The starting design was a helical minibinder of 83 residues, set against a bacterial ribonuclease H, an enzyme that cuts the RNA in RNA–DNA hybrids.

Target: MNDLTIYTDGGCSGNPGPGGWAYLILKNGSLIAEGSGGEDLTTNNRMELNAVIESLRCAKTLSPSSITVRTDSQYVKNGITTWILAWKRNGWRTASRDPVKNKEYWLTLDELAAGLPLTWHWVKGHAGIEHNERCDAMVRTEMDKILSLKALS

Starting design: MLEELRERLRRALEELRREAADDDDEDINTLIVFVSNELSGAERALREGRLDEEDRRAAARYIRLMIEMVEEAMREYRRRRRQ

This is the structural model for those sequences.
């Protein structure tokens, strides 16, 4: 029985601007995997999406019996549970017939989600949750690396 | 028919906004922003003459789906409040 809990976070300094993403994967309350990264020019929503995407890529390698994803991103929650159904039926175009933003991220997330035993759990904010605070710090570290490099340019 | 569907969606959105006005429900707020942006985009595209007949039919189908989303969100909100 390999029940995993995933915490994710993503953020961006400016929007667009330097951003970071992070995840933690727990089993029985113990941290068994983590990841993080950064991008020079991105958006908060892209980083929130990427945090979940990378966490599921990692979780897939762990032979999960169940996965609970905890994120505070309403964009990710509403997109993967509701909006994506409309986007798929509408050829990935908005009412103005423009392409849906972040389509490539949504396609990747949808494909990963279809093969995994997922439950989505949406949390409001970061207050008082140790693992969300850790994700926050990892994101900040990635963003600080990018900002330090830009200052030297 | 697109304009009638847009008006239906606008009315449904206004009702949801009114029903949840005293709550800080982030799911509802996010949906309201999402749908509002889609309505604004459709209006702009129509005003600019960018939607041919095929595009108008596609937009109508998409707006119908959004009406369903708003109506479902209203039903879920009312259900939670009763419990």
């Amino acid at each position: 029985m390999n029940d995993l809990t995933i915490y994710t976070d993503g953020g961006c300094s400016g929007n667009p601007g330097p951003g970071g993403w992070a995840y933690l994967i727990l089993k029985n309350g113990s941290l068994i995997a983590e990841g993080s990264g950064g991008e020079d020019l991105t958006t908060n929503n892209r980083m929130e999406l990427n945090a979940v995407i990378e966490s599921l890529r990692c979780a897939k390698t762990l032979s999960p019996s169940s996965i609970t994803v905890r994120t505070d991103s309403q964009y990710v929650k509403n997109g993967i549970t509701t909006w994506i159904l409309a986007w798929k039926r509408n050829g990935w175009r908005t009412a103005s017939r423009d392409p849906v933003k972040n389509k490539e991220y949504w396609l990747t997330l949808d494909e990963l989600a279809a093969g995994l035993p997922l439950t989505w759990h949406w949390v409001k904010g970061h207050a008082g949750i140790e693992h969300n605070e850790r994700c926050d710090a990892m994101v900040r570290t990635e963003m600080d690396k990018i900002l330090s490099l830009k200052a030297l340019s | 028919m697109l304009e009638e569907l847009r008006e239906r969606l606008r009315r449904a959105l206004e009702e949801l906004r009114r029903e949840a006005a005293d709550d800080d429900d982030e799911d509802i707020n996010t949906l309201i922003v999402f749908v509002s942006n889609e309505l604004s985009g459709a209006e702009r595209a129509l005003r600019e003459g960018r939607l041919d007949e095929e595009d108008r039919r596609a937009a109508a189908r998409y707006i119908r789906l959004m009406i369903e989303m708003v109506e479902e969100a209203m039903r879920e909100y009312r259900r939670r409040r009763r419990q």

The binder lay with its second and third helices against a helical stretch of the target and the following loop. Binder T30, F34 and M69 packed on target W83, while binder E38 and Y62 met the loop at target T94 and A95. At one end, binder D27 formed a salt bridge with target K77. Every structure and effect described here was computed, not measured.

## Variant 1: A59Y

A59Y scored far below the starting design. The binder's small helix 3 alanine had only grazed target A95 and R97, and with tyrosine there the complex could not be placed confidently. The ring was probably too large to fit against the loop.

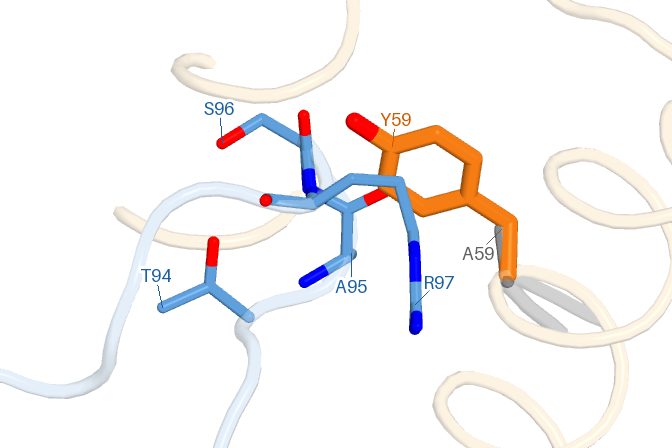
A59Y overlaid on the earlier pose near target A95 and R97, with the old side chain gray, the new one orange and target residues blue. The close-ups each come from a single predicted structure, whose polar contacts are dashed; the text follows the consensus of the predictions, so the two can differ.

## Variant 2: T30N/V35A/M66L

T30N/V35A/M66L was predicted to strengthen binding and became the baseline. On helix 2, binder T30 had packed on target W83, whereas N30 hydrogen-bonded to target T82 and W83 and packed on N78. An amide can both donate and accept hydrogen bonds, making N30 the likeliest contributor, although it was not tested alone. Binder positions 35 and 66 had little or no target contact, and binder Y62 stopped packing on target W87.

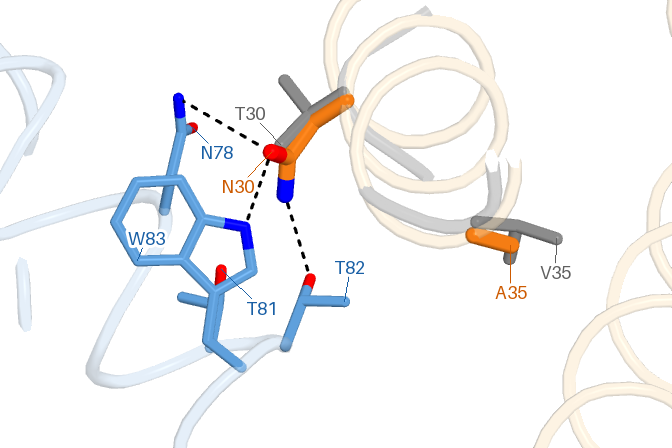
T30N and V35A with target N78, T82 and W83, the old binder overlaid on the new pose.

## Variant 3: E26K/L31T/L51E

With E26K/L31T/L51E, predicted affinity was much lower. No reliable pose emerged. In the baseline, binder E26 formed a salt bridge with target K77, so lysine may have turned attraction into repulsion. The binder also gave up leucines that had brushed target T82 and packed on target R97, leaving the blame uncertain.

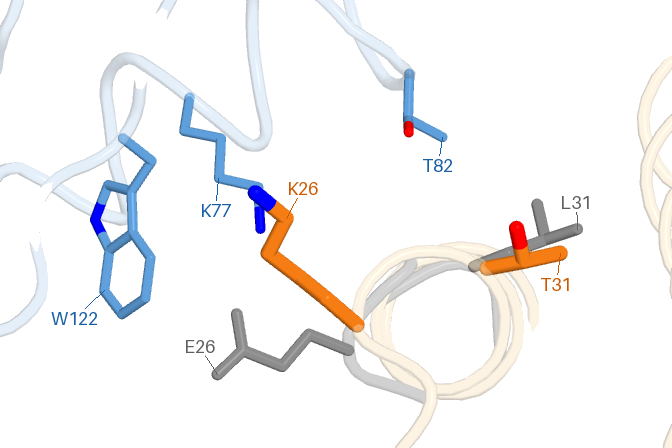
E26K and L31T overlaid on the earlier pose beside target K77, T82 and W122.

## Variant 4: E26L/E38A/L65F

E26L/E38A/L65F was predicted to weaken binding greatly. Binder L26 packed on target W122 but could not keep the salt bridge to K77. Binder E38 had packed on target T94 and A95 and hydrogen-bonded to the A95 backbone, while alanine hardly reached the loop. Binder F65 added packing on target L85, but the lost polar anchors probably mattered more.

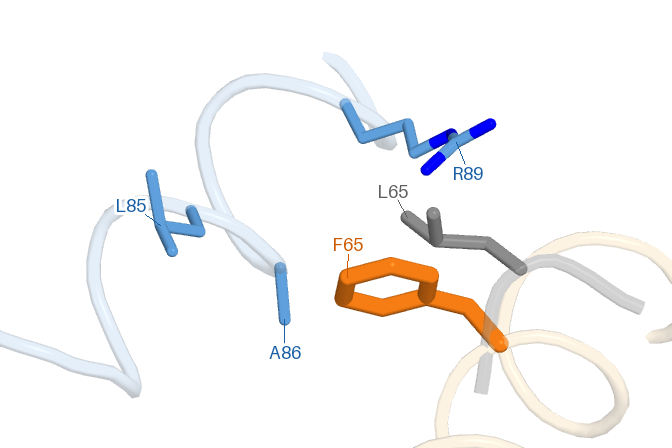
L65F beside target L85, A86 and R89.

## Variant 5: R6L/V33G/E68R

Predicted binding was improved by R6L/V33G/E68R, and all three mutations were carried forward. The contacts do not explain why. Binder positions 6 and 33 had no consistent target contact before or after, and R68 brought a positive charge near target R89, normally an unfavorable pairing.

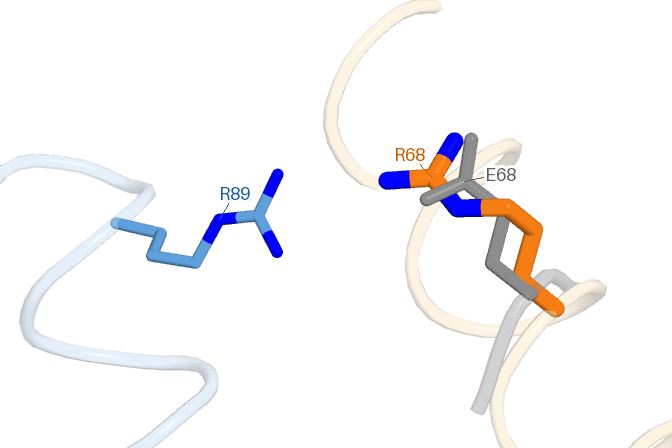
E68R beside target R89.

## Variant 6: A42I

A42I scored far below the baseline. Binder A42, on helix 2, had packed on target A95, and isoleucine left no credible pose. The helix seems to approach the loop too closely here for a bulky, branched side chain.

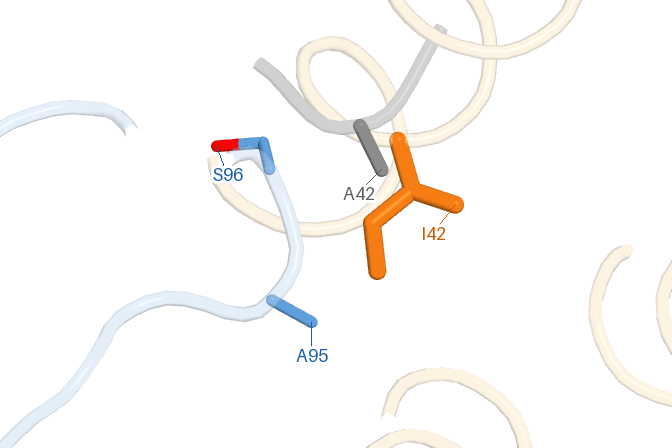
A42I beside target A95 and S96.

## Variant 7: R50N

R50N left predicted binding essentially unchanged and was not kept. In a binder loop, R50 had only skimmed target S96 and D98, and asparagine made no lasting contact. Binder E26 gained a salt bridge to target K124, without evident benefit.

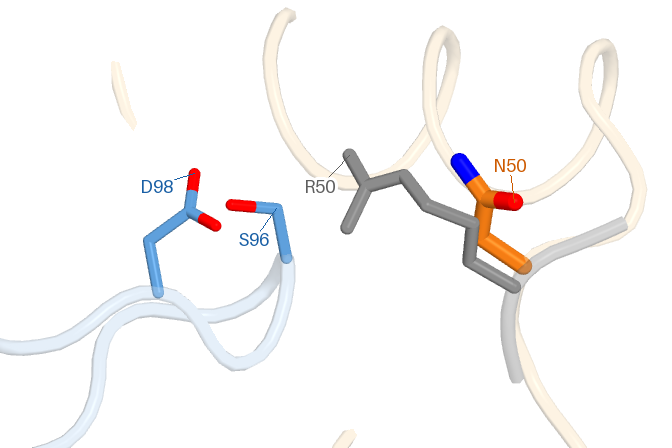
R50N near target S96 and D98.

## Variant 8: A42S/R50E/M69A

Predicted affinity was lower for A42S/R50E/M69A. Binder S42 kept only slight contact with target A95 and S96, and E50 brushed target R97. Shortening binder M69 exchanged packing on target A86 for W83, and the pose shifted. Binder E26 and D27 found new partners, but the salt bridge to target K77 and binder N30's hydrogen bond to target T82 disappeared. Weaker packing may have let the binder slide.

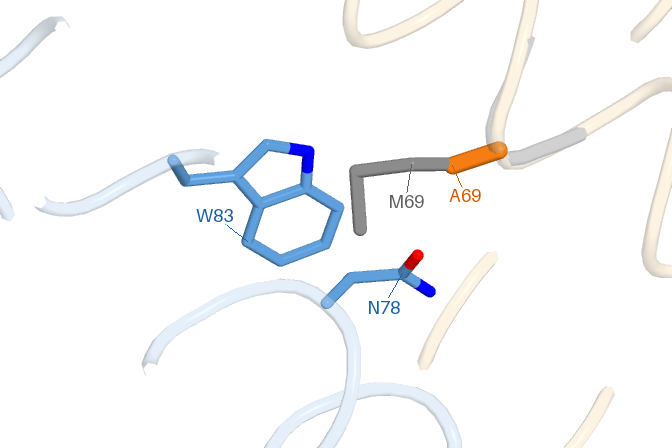
M69A with target N78 and W83, the old binder overlaid on the new pose.

## Variant 9: A59T

A59T scored above the baseline and replaced it. Where alanine had made only glancing contact, binder T59 packed on target A95 and hydrogen-bonded to its backbone. Threonine appears small enough for a space that could not take tyrosine, while offering a hydroxyl to the loop. Binder R68 also no longer sat close to target R89.

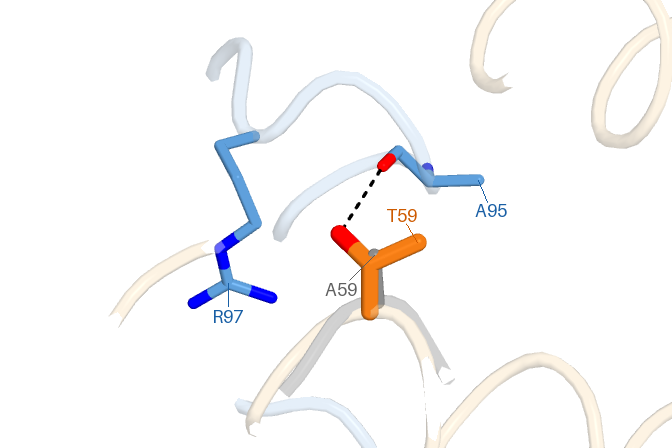
A59T beside target A95 and R97.

## Variant 10: A20S/S40A/E53A

A20S/S40A/E53A scored about level with the baseline, which stayed in place. These binder positions, one on each helix, had no persistent contact with the target in either form, consistent with the lack of effect.

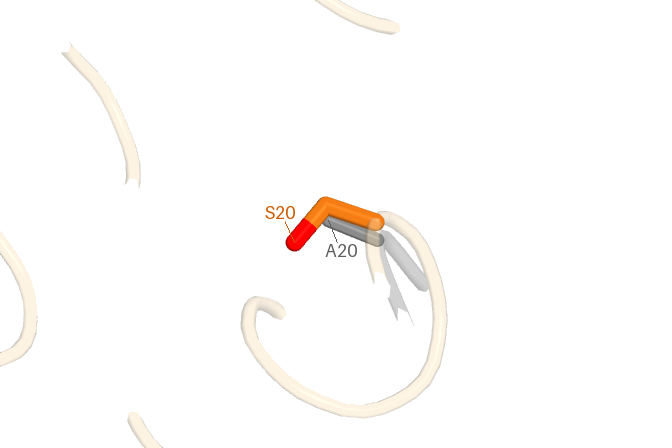
A20S, with no target residue near enough to be drawn.

## Variant 11: L31R/F34T/Y62V

L31R/F34T/Y62V sharply reduced predicted binding. Binder L31 had packed on target T82, binder F34 on target W83, A86 and W87, and binder Y62 on target A86, N90, T94 and A95. Shrinking both rings while adding a charge probably dismantled the hydrophobic center, and no dependable pose remained.

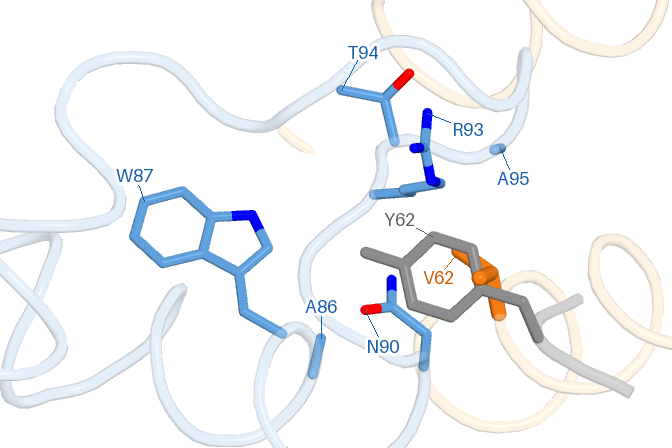
Y62V among target A86, W87, N90, T94 and A95.

## Variant 12: E26D/L31I/M69H

For E26D/L31I/M69H, predicted affinity was far lower. Binder D26 kept the negative charge but lost the salt bridge to target K77, perhaps because it was too short. Binder I31 lost the packing on target T82, and H69 lost that on target A86. Even conservative substitutions can remove contacts, though these effects cannot be separated.

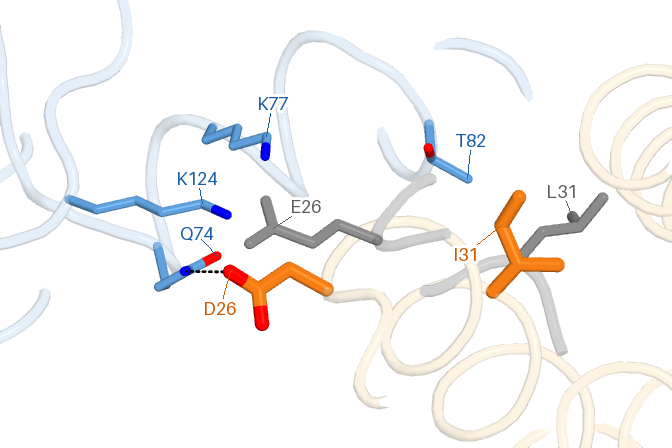
E26D and L31I near target Q74, K77, T82 and K124.

## Variant 13: Y62F/I63V/L65W

Y62F/I63V/L65W was predicted to weaken binding. Without the hydroxyl, binder F62 kept most of its packing but lost target T94, and binder V63 lost a faint contact with target A95. Binder W65 reached target L85, yet binder L31 and M69 lost their packing. The larger ring may have disturbed the fit nearby.

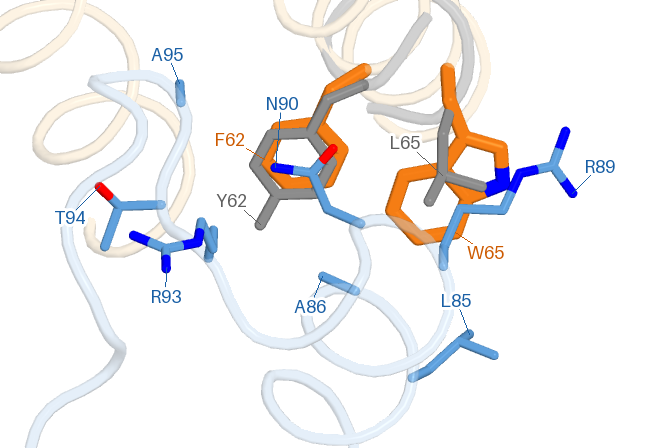
Y62F and L65W with target L85, A86, R89, N90, T94 and A95.

## Variant 14: E38L/D55Q/L65I

E38L/D55Q/L65I scored far below the baseline. The pose became uncertain. Binder L38 could not replace glutamate's hydrogen bond to the target A95 backbone, a plausible cause. However, the mutations also altered binder D55, which had packed on target R97, and binder L65, which had packed on target A86 and R89.

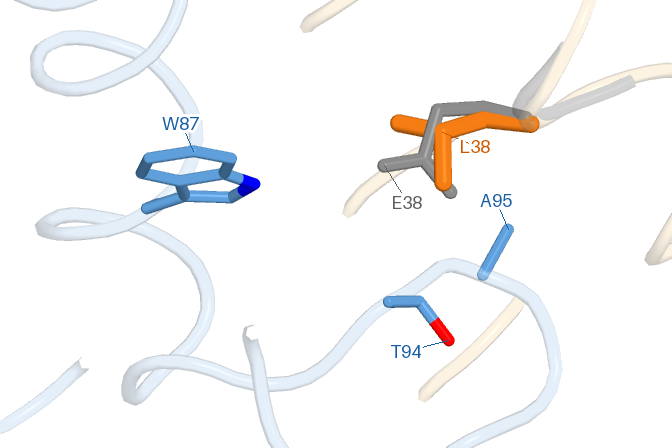
E38L overlaid on the earlier pose near target W87, T94 and A95.

## Variant 15: D27E

Predicted binding was about the same with D27E, so it was not adopted. Binder D27 no longer held its original salt bridge to target K77 in the baseline, and the longer glutamate found no stable partner either. Binder N30 lost a hydrogen bond to the target N78 backbone at no clear cost.

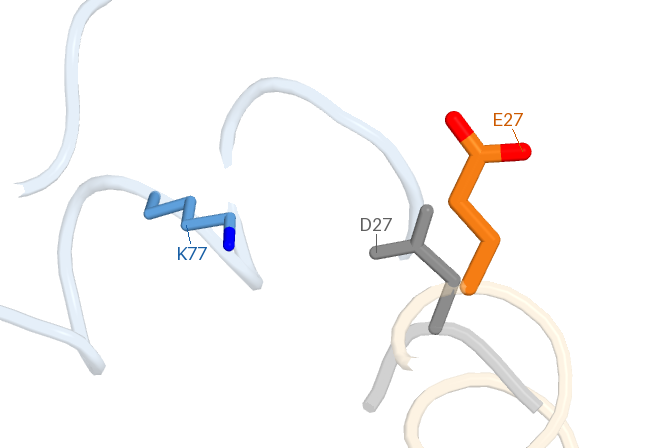
D27E near target K77.

## Variant 16: E38F

E38F alone made predicted affinity much lower. No convincing pose was found. Phenylalanine cannot reproduce binder E38's hydrogen bond to the target A95 backbone and may also crowd the loop. Since variants with alanine or leucine here also fared poorly, the missing polar group is the simplest shared explanation.

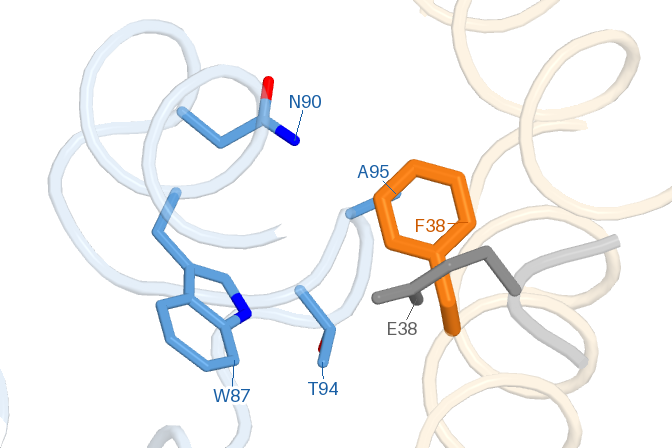
E38F beside target W87, N90, T94 and A95.

## The final design

The best design was variant 9, carrying R6L/T30N/V33G/V35A/A59T/M66L/E68R. It scored far above the start, with a confidently predicted interface.

Final design: MLEELLERLRRALEELRREAADDDDEDINNLIGFASNELSGAERALREGRLDEEDRRATARYIRLLIRMVEEAMREYRRRRRQ

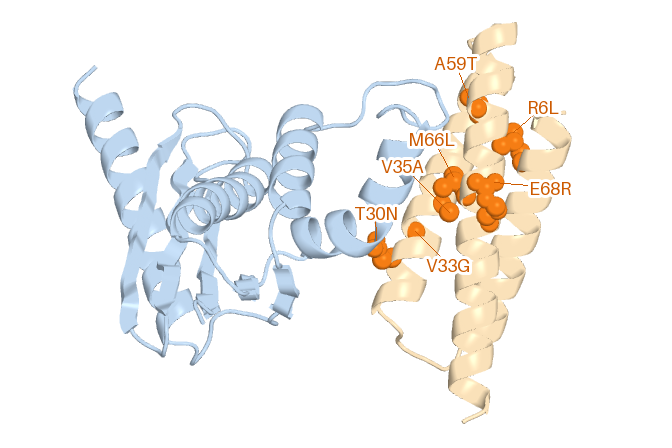
The final complex, with the target pale blue, the binder pale orange and side chains that differ from the start as orange spheres.

## What this target wants

The predictions favor a close fit around target A95, with binder E38 and T59 hydrogen-bonding to its backbone and a small alanine at binder position 42. These positions have the clearest evidence, from single mutations.

Combined mutations suggest keeping aromatic F34 and Y62 at the binder's center, across target W83, A86, W87 and N90, flanked by nonpolar L31, L65 and M69. They also favor an amide at binder position 30 for target N78, T82 and W83, and a glutamate at binder position 26 that reaches target K77.

The predictions argue against bulk at binder positions 42 and 59, nonpolar replacements for E38, and shrinking both central rings. The substitutions tried at peripheral binder positions 20, 27, 40, 50 and 53 offered no predicted gain.